# Fitting a minibinder to an exposed strand of a Rieske domain protein

An exposed protein strand poses a double chemical problem: its backbone offers hydrogen bonds that demand precise alignment, while the side chains around it mix oily surface with charge. Here a 64-residue minibinder faced such a site on a Rieske domain-containing protein from Actinomycetota. All structures, and all gains, losses and ties in binding, were computed rather than measured.

Target sequence: MTTAASAVTTQYLCDYDRLTPELGVAALVGDVQVAIFRLADGSIHAVQNLCPFSGAYVLSRGITGSRGDVPTIASPLYKQVFSLLTGECLATMDKAPRPGMSPDLAVYPLTLDNGQVFIDLAGTE

Starting binder sequence: DDNVSLFQSPNFKIEIYVIDGKVIADIYKRKGGGWEEYRELELPADSKEDEDKLLKMAWDIIDQ

The predicted pose of the binder on its target:
């Protein structure tokens, strides 16, 4: 059983109290720039900060929302809407993603432990 | 009876819903500790594309 050597995909990200509800924060975790959101219900979410439609690292500055019970983030530039739960692009605003990019976002699981937020860079599988 | 879509920033809020065969977007601006209705848009609700069209129109108004 190897587990000790493979445990380093989960990293401390920030204190929960530093997150402003409904405002995103960008963070560089290793080589990955992530967008982090705390929502009004207290839930926390992280996705890639790179918008696949604009090619810019801007999703942390986007507009939070919901579609039914699904929490969403809309790009501040072209307003594509993405699920914060799955990363799925829910509205393309009549644009295509940049060549070679998925329209969907990578989602990074967060955990809250004793007021501290940890991020799992392995992503969702 | 349909799902409500919500988009909210510190300075504005958009709610999109379907009622009586129409898709409606209510746009609010921040006023004091609450929200003041700013604009209302509507289209016939013939398809999912009509919701996306209406959302795009609302963004255009907000982005002025």
């Amino acid at each position: 059983m190897t587990t000790a050597a493979s445990a380093v995909t989960t990293q401390y990200l920030c204190d929960y109290d530093r997150l402003t509800p409904e405002l995103g924060v960008a963070a560089l975790v290793g080589d990955v720039q992530v967008a982090i959101f705390r929502l009004a219900d207290g839930s926390i979410h992280a996705v890639q900060n790179l918008c696949p439609f604009s090619g810019a690292y801007v999703l942390s500055r986007g507009i939070t929302g919901s579609r039914g019970d699904v929490p969403t983030i809309a790009s501040p530039l072209y307003k594509q809407v993405f699920s914060l739960l799955t990363g799925e692009c829910l509205a393309t605003m009549d644009k295509a993603p940049r060549p070679g990019m998925s329209p969907d976002l990578a989602v990074y699981p967060l955990t809250l432990d004793n007021g501290q937020v940890f991020i799992d860079l392995a992503g969702t599988e | 009876d349909d799902n409500v879509s919500l988009f909210q920033s510190p300075n504005f809020k958009i709610e999109i819903y379907v009622i009586d065969g129409k898709v409606i977007a209510d746009i609010y601006k921040r006023k004091g500790g609450g929200w003041e209705e700013y604009r209302e848009l509507e289209l016939p609700a013939d398809s999912k594309e009509d919701e996306d069209k209406l959302l795009k129109m609302a963004w255009d108004i907000i982005d002025q």

In the starting model, the binder's first strand paired with the backbone of target T64, S66 and G68, while its helix met target I63, R67, K79, M93 and D94. Each design was made from the running best, initially this starting binder, and substitutions were carried forward only when they improved on it.

## The helix and its charged neighbours

The first design changed W to F at position 59, where the binder's tryptophan rested against target I63 and K79. The predicted interaction was about preserved. The phenylalanine kept those partners and added target A74, but binder F12 lost target I63, so the changes may have offset each other.

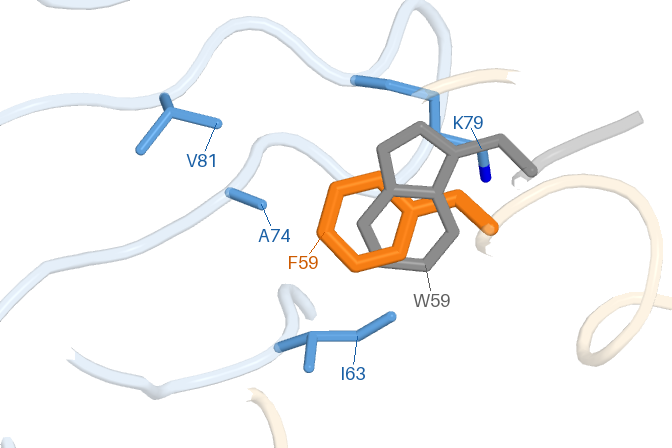
W to F at position 59, with the old side chain gray, the new one orange, and target I63, A74, K79 and V81 blue. Dashes in these pictures mark polar contacts in a single prediction; some don't hold up in repeat predictions, and the text doesn't count them.

Next came E to A at position 51, where the binder's glutamate had no steady target contact. The model expected binding to fall. The variant could not be placed reliably on the target, a result the starting contacts did not explain.

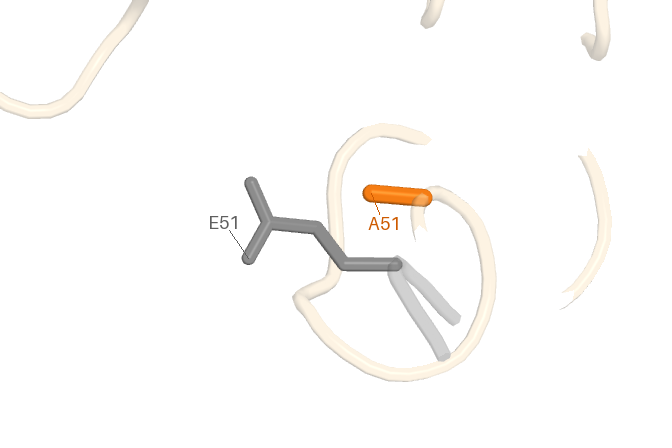
E to A at position 51, with no target residue near enough to draw.

Substituting K to E at position 48 reversed a positive charge lying close to the positive target R67. The computed consequence was roughly unchanged binding. The glutamate found no lasting partner, and binder S9 gained target I63 while binder P10 lost target L23. Offering an opposite charge had not produced a salt bridge.

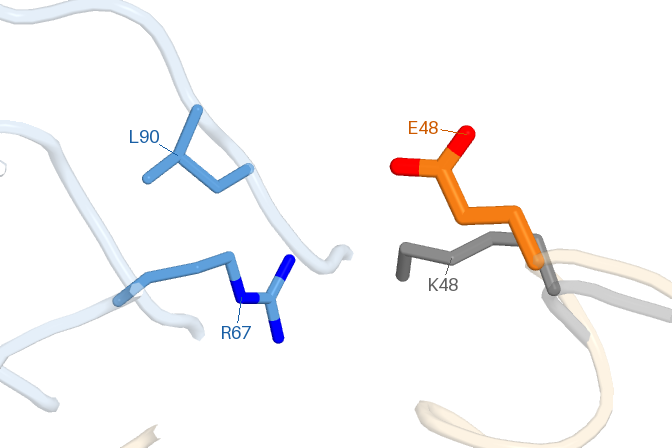
K to E at position 48, beside target R67 and L90.

In D to A at position 63, the original aspartate formed a salt bridge with target K79. The substitution appeared to leave predicted affinity lower. No dependable bound arrangement emerged, suggesting that this charge pair helped locate the helix.

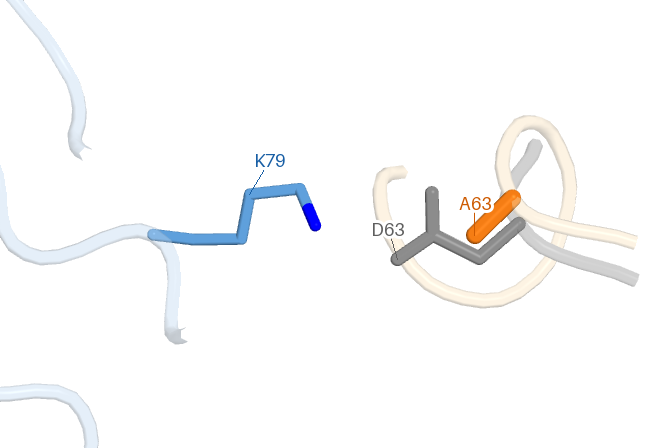
D to A at position 63, overlaid on the earlier pose near target K79.

## The amino terminus and the pairing strand

The substitution D to S at position 1 altered a loop residue with no persistent target contact. For modelled binding it was beneficial, and this design became the running best. The serine made no steady contact either, and binder P10 left target L23, so the contacts did not account for the gain.

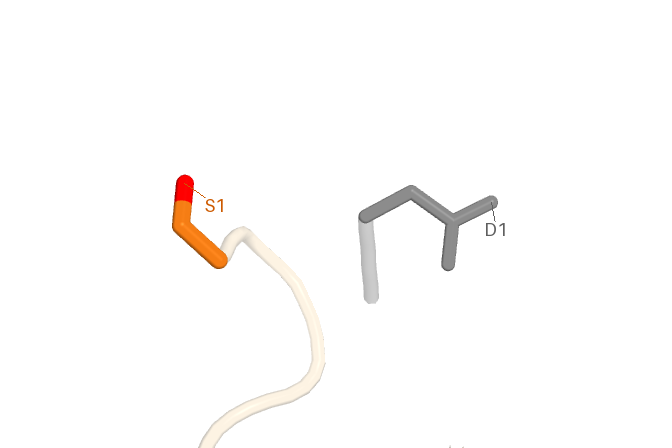
D to S at position 1, with the old binder overlaid on the new pose and no target residue within drawing range.

The next design carried F to I at position 7, whose ring had lain against target V81. It was predicted to bind far more loosely than the running best. It had no convincing docked position, perhaps because branched isoleucine could not reproduce the broad, flat surface of a ring.

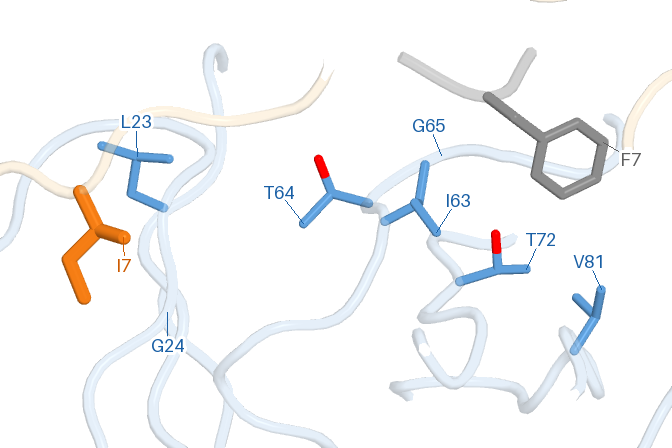
F to I at position 7, overlaid on the earlier pose near target I63, T64, G65 and V81.

Then V to M at position 4 came together with S to Y at position 5. The valine's backbone bonded to target G68, and the serine only grazed target S66 and R67. Once both were made, the predicted interaction was strengthened, and both were carried forward. Methionine kept the backbone bond, and tyrosine lay against target R67, a favourable kind of pairing between flat groups. Binder F7 added target I63 and A74, and binder K56 bridged to target D94, while binder D52 lost its bridge to target R67. This design alone could not apportion the credit.

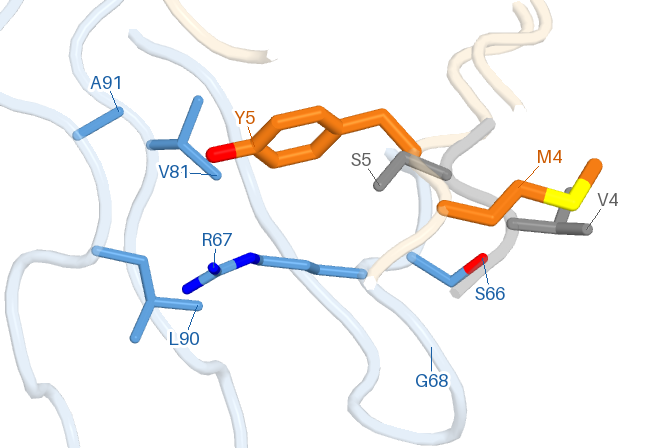
V to M at position 4 and S to Y at position 5, near target S66, R67, G68 and V81.

With Y to T at position 5, the residue replaced was that tyrosine against target R67. The model expected binding to fall sharply. Threonine, like serine before it, merely brushed target S66 and R67, implying that the large ring supplied packing that small polar groups could not.

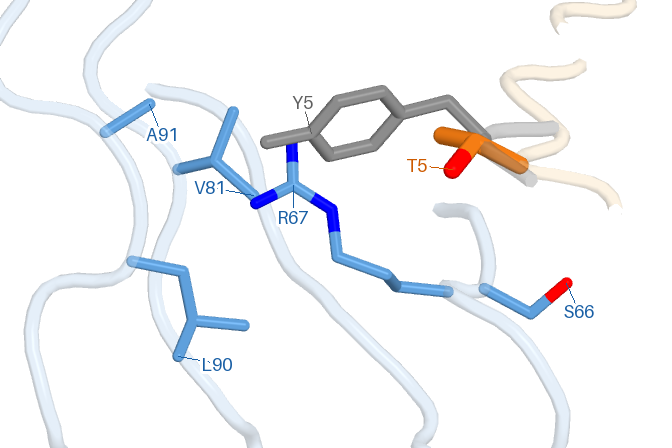
Y to T at position 5, near target S66, R67 and V81.

Changing F to D at position 7 replaced a ring now touching target I63, A74 and V81. The predicted consequence was greatly weakened binding. No reliable complex formed, plausibly because burying a carboxylate among nonpolar groups strips away its water without compensation.

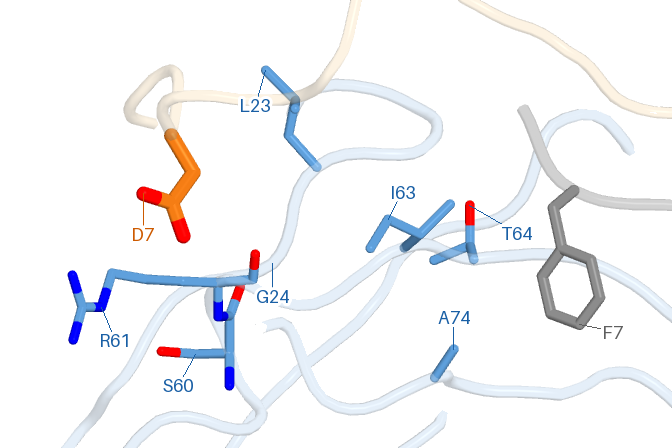
D to F at position 7, overlaid on the earlier pose near target I63, T64 and A74.

## Polar side chains on the strand and helix

One design combined D to P at position 2, which had no steady partner, with D to L at position 52, which skimmed target L90, A91 and M93. Computed affinity seemed to stay about where it was. Proline remained out of steady contact, leucine settled against target M93, and binder Q8 gained a backbone hydrogen bond to target T64. Extra contacts apparently brought no net benefit.

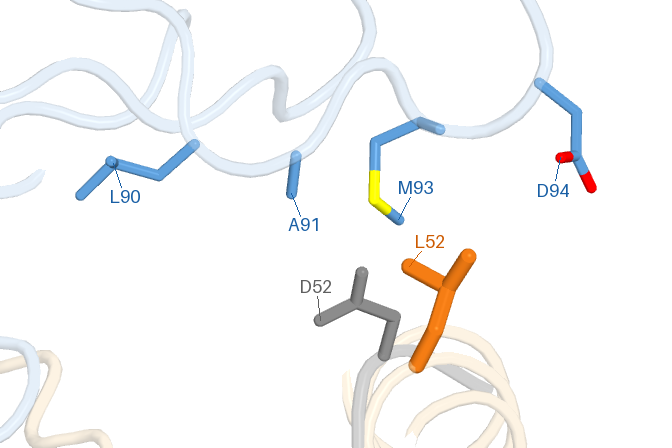
D to L at position 52, near target L90, A91, M93 and D94.

Another joined L to R at position 6 with Q to N at position 8. The old residues paired with the backbone of target S66 and T64 respectively, and the glutamine also hydrogen-bonded to target E22. For predicted binding, the pair was essentially inconsequential. The E22 bond disappeared, but the backbone pairing survived, which may explain the tolerance.

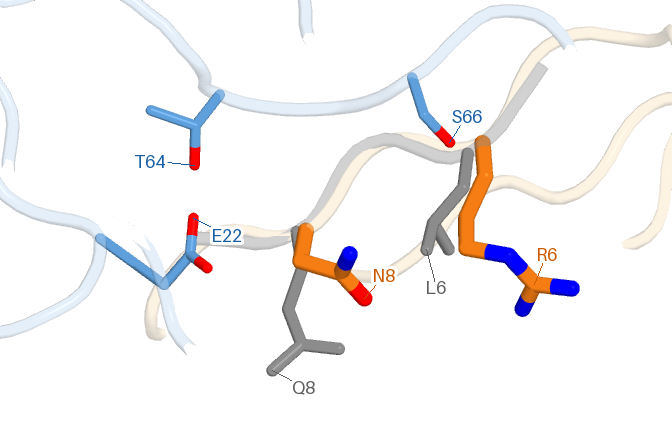
L to R at position 6 and Q to N at position 8, near target E22, T64 and S66.

The same Q to N at position 8 was then combined with K to M at position 48. Despite their like charges, that lysine lay against target R67, and it also hydrogen-bonded to the backbone of target L90. The result was a looser predicted binder than the running best. Asparagine bonded to target T64, but methionine had no steady partner. Binder F7 lost target A74 and V81, and binder F12 lost target I63. Reduced packing may have contributed, though neither substitution could be blamed alone.

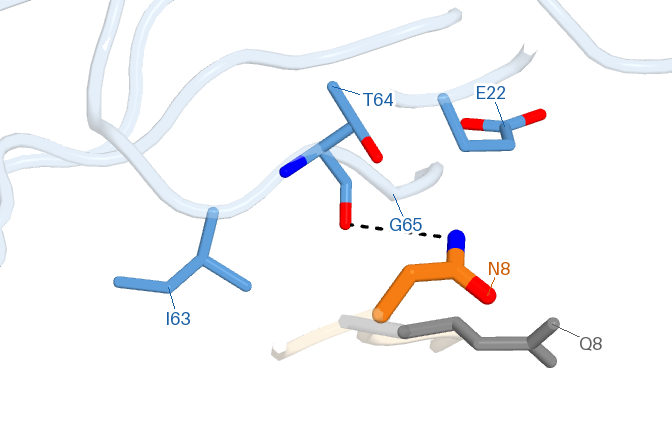
Q to N at position 8, near target E22, I63, T64 and G65.

## The carboxyl end of the helix

The substitution W to F at position 59 was tried on this newer running best, with the tryptophan still against target I63 and K79. This time the predicted interaction was undermined. Phenylalanine again added target A74 and binder F12 again lost target I63, but binder K56 also lost its bridge to target D94. Tolerance for the smaller ring seemed to depend on the surrounding sequence.

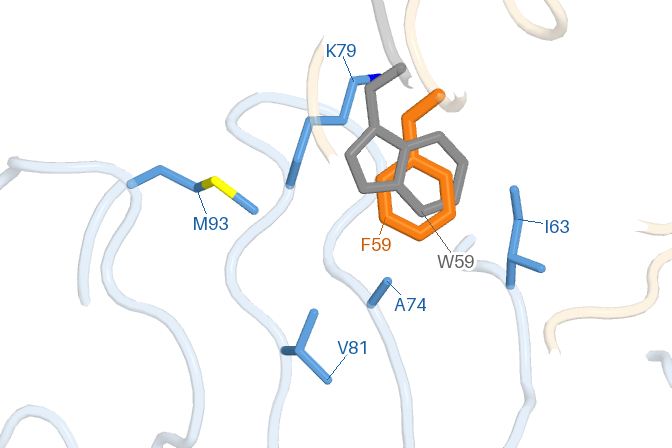
W to F at position 59, near target I63, A74, K79 and M93.

In K to W at position 56, the lysine had leaned on target M93 and paired with target D94. The model expected binding to drop steeply. The variant had no trustworthy placement, possibly because a bulky, uncharged ring fitted poorly where a flexible cation had been.

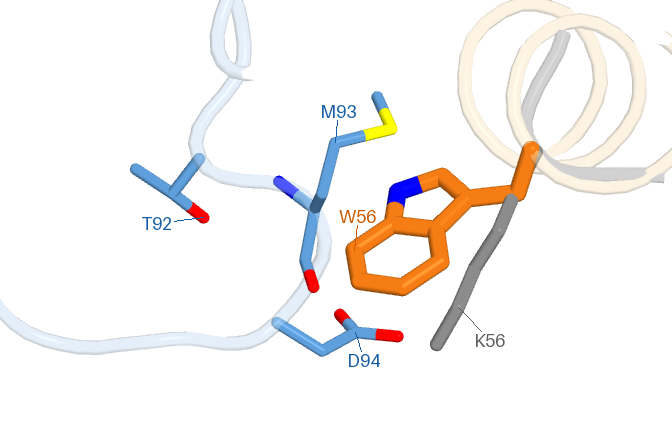
K to W at position 56, overlaid on the earlier pose near target T92, M93 and D94.

Substituting D to E at position 63 lengthened the acid that bridged to target K79. The computed consequence was much weaker binding. Glutamate held no steady contact. Together with the alanine result, this suggested that the bridge needed aspartate's geometry as well as its charge.

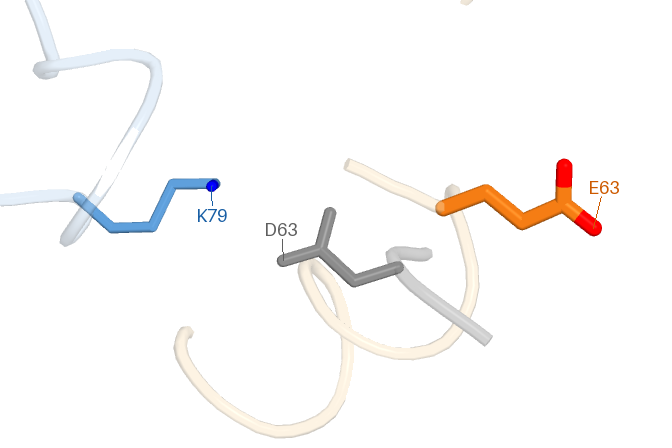
D to E at position 63, beside target K79.

## The ends of the pairing strand

The substitution M to T at position 4 replaced a residue whose backbone bonded to target G68. It left predicted affinity far higher, and this design became the running best. The bond persisted, and binder F7 spread onto target T64 and G65, although binder Q8 lost its backbone bond to target T64 and binder K56 its bridge to target D94. Threonine favours strands and may have adjusted the fit, but the original valine does too, so that explanation was at best partial.

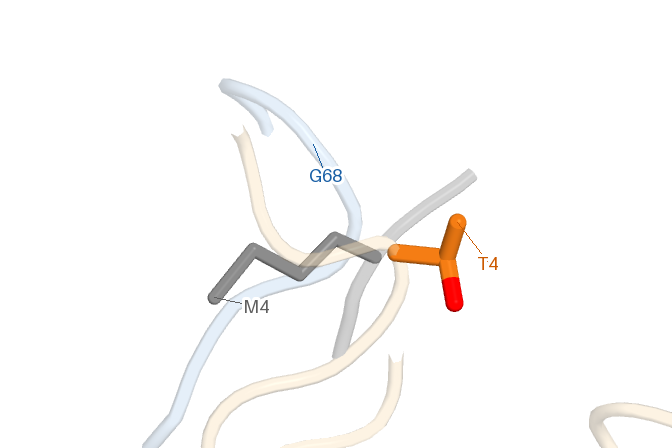
M to T at position 4, beside target G68.

Then Q to N at position 8 was made alone, with the glutamine now only lightly touching target I63 and T64. For modelled binding it was harmful. The backbone bond to target T64 returned, as did the bridge from binder K56 to target D94, but binder F7 lost its packing against T64. The seating of that ring may have mattered more than the recovered bonds.

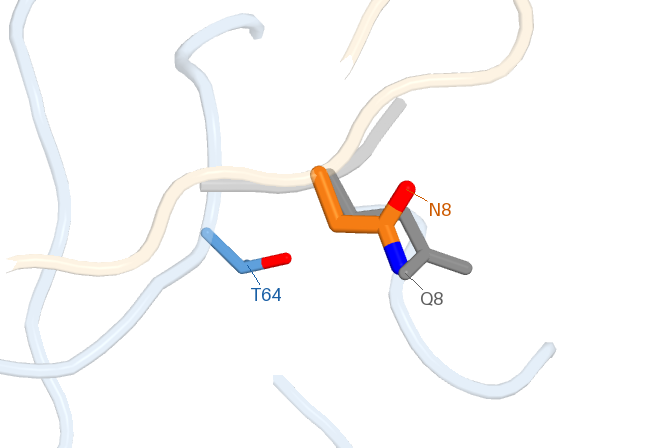
Q to N at position 8, beside target T64.

## The interface as a whole

The best design overall carried D to S at position 1, V to T at position 4 and S to Y at position 5, and was predicted to bind far better than the start, with a confidently modelled interface.

Its sequence: SDNTYLFQSPNFKIEIYVIDGKVIADIYKRKGGGWEEYRELELPADSKEDEDKLLKMAWDIIDQ

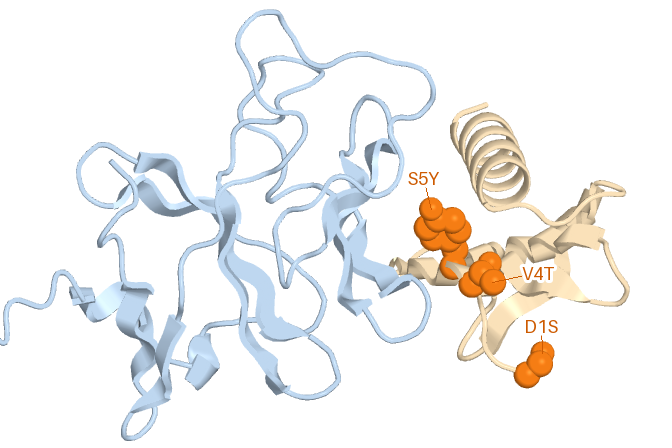
The final complex, with the target pale blue, the binder pale orange and side chains differing from the start as orange spheres.

The predictions favoured a binder strand pairing through positions 4 and 6 with target G68 and S66, with threonine at 4 and, for unclear reasons, serine at 1. They favoured aromatic rings on that strand: Y5 against target R67 and V81, and F7 across target I63, T64, G65, A74 and V81. On the binder's helix, the preferred arrangement had W59 against target I63 and K79, L55 and K56 against target M93, and D63 paired with target K79. Binder E51 bridged to target R67 in the final model, a possible clue to the cost of replacing it.

The predictions argued against isoleucine or a negative charge at binder position 7, a small polar residue at 5, alanine at 51, tryptophan at 56, and removing or lengthening the acid at 63. Shortening Q8 or shrinking W59 never brought a predicted gain.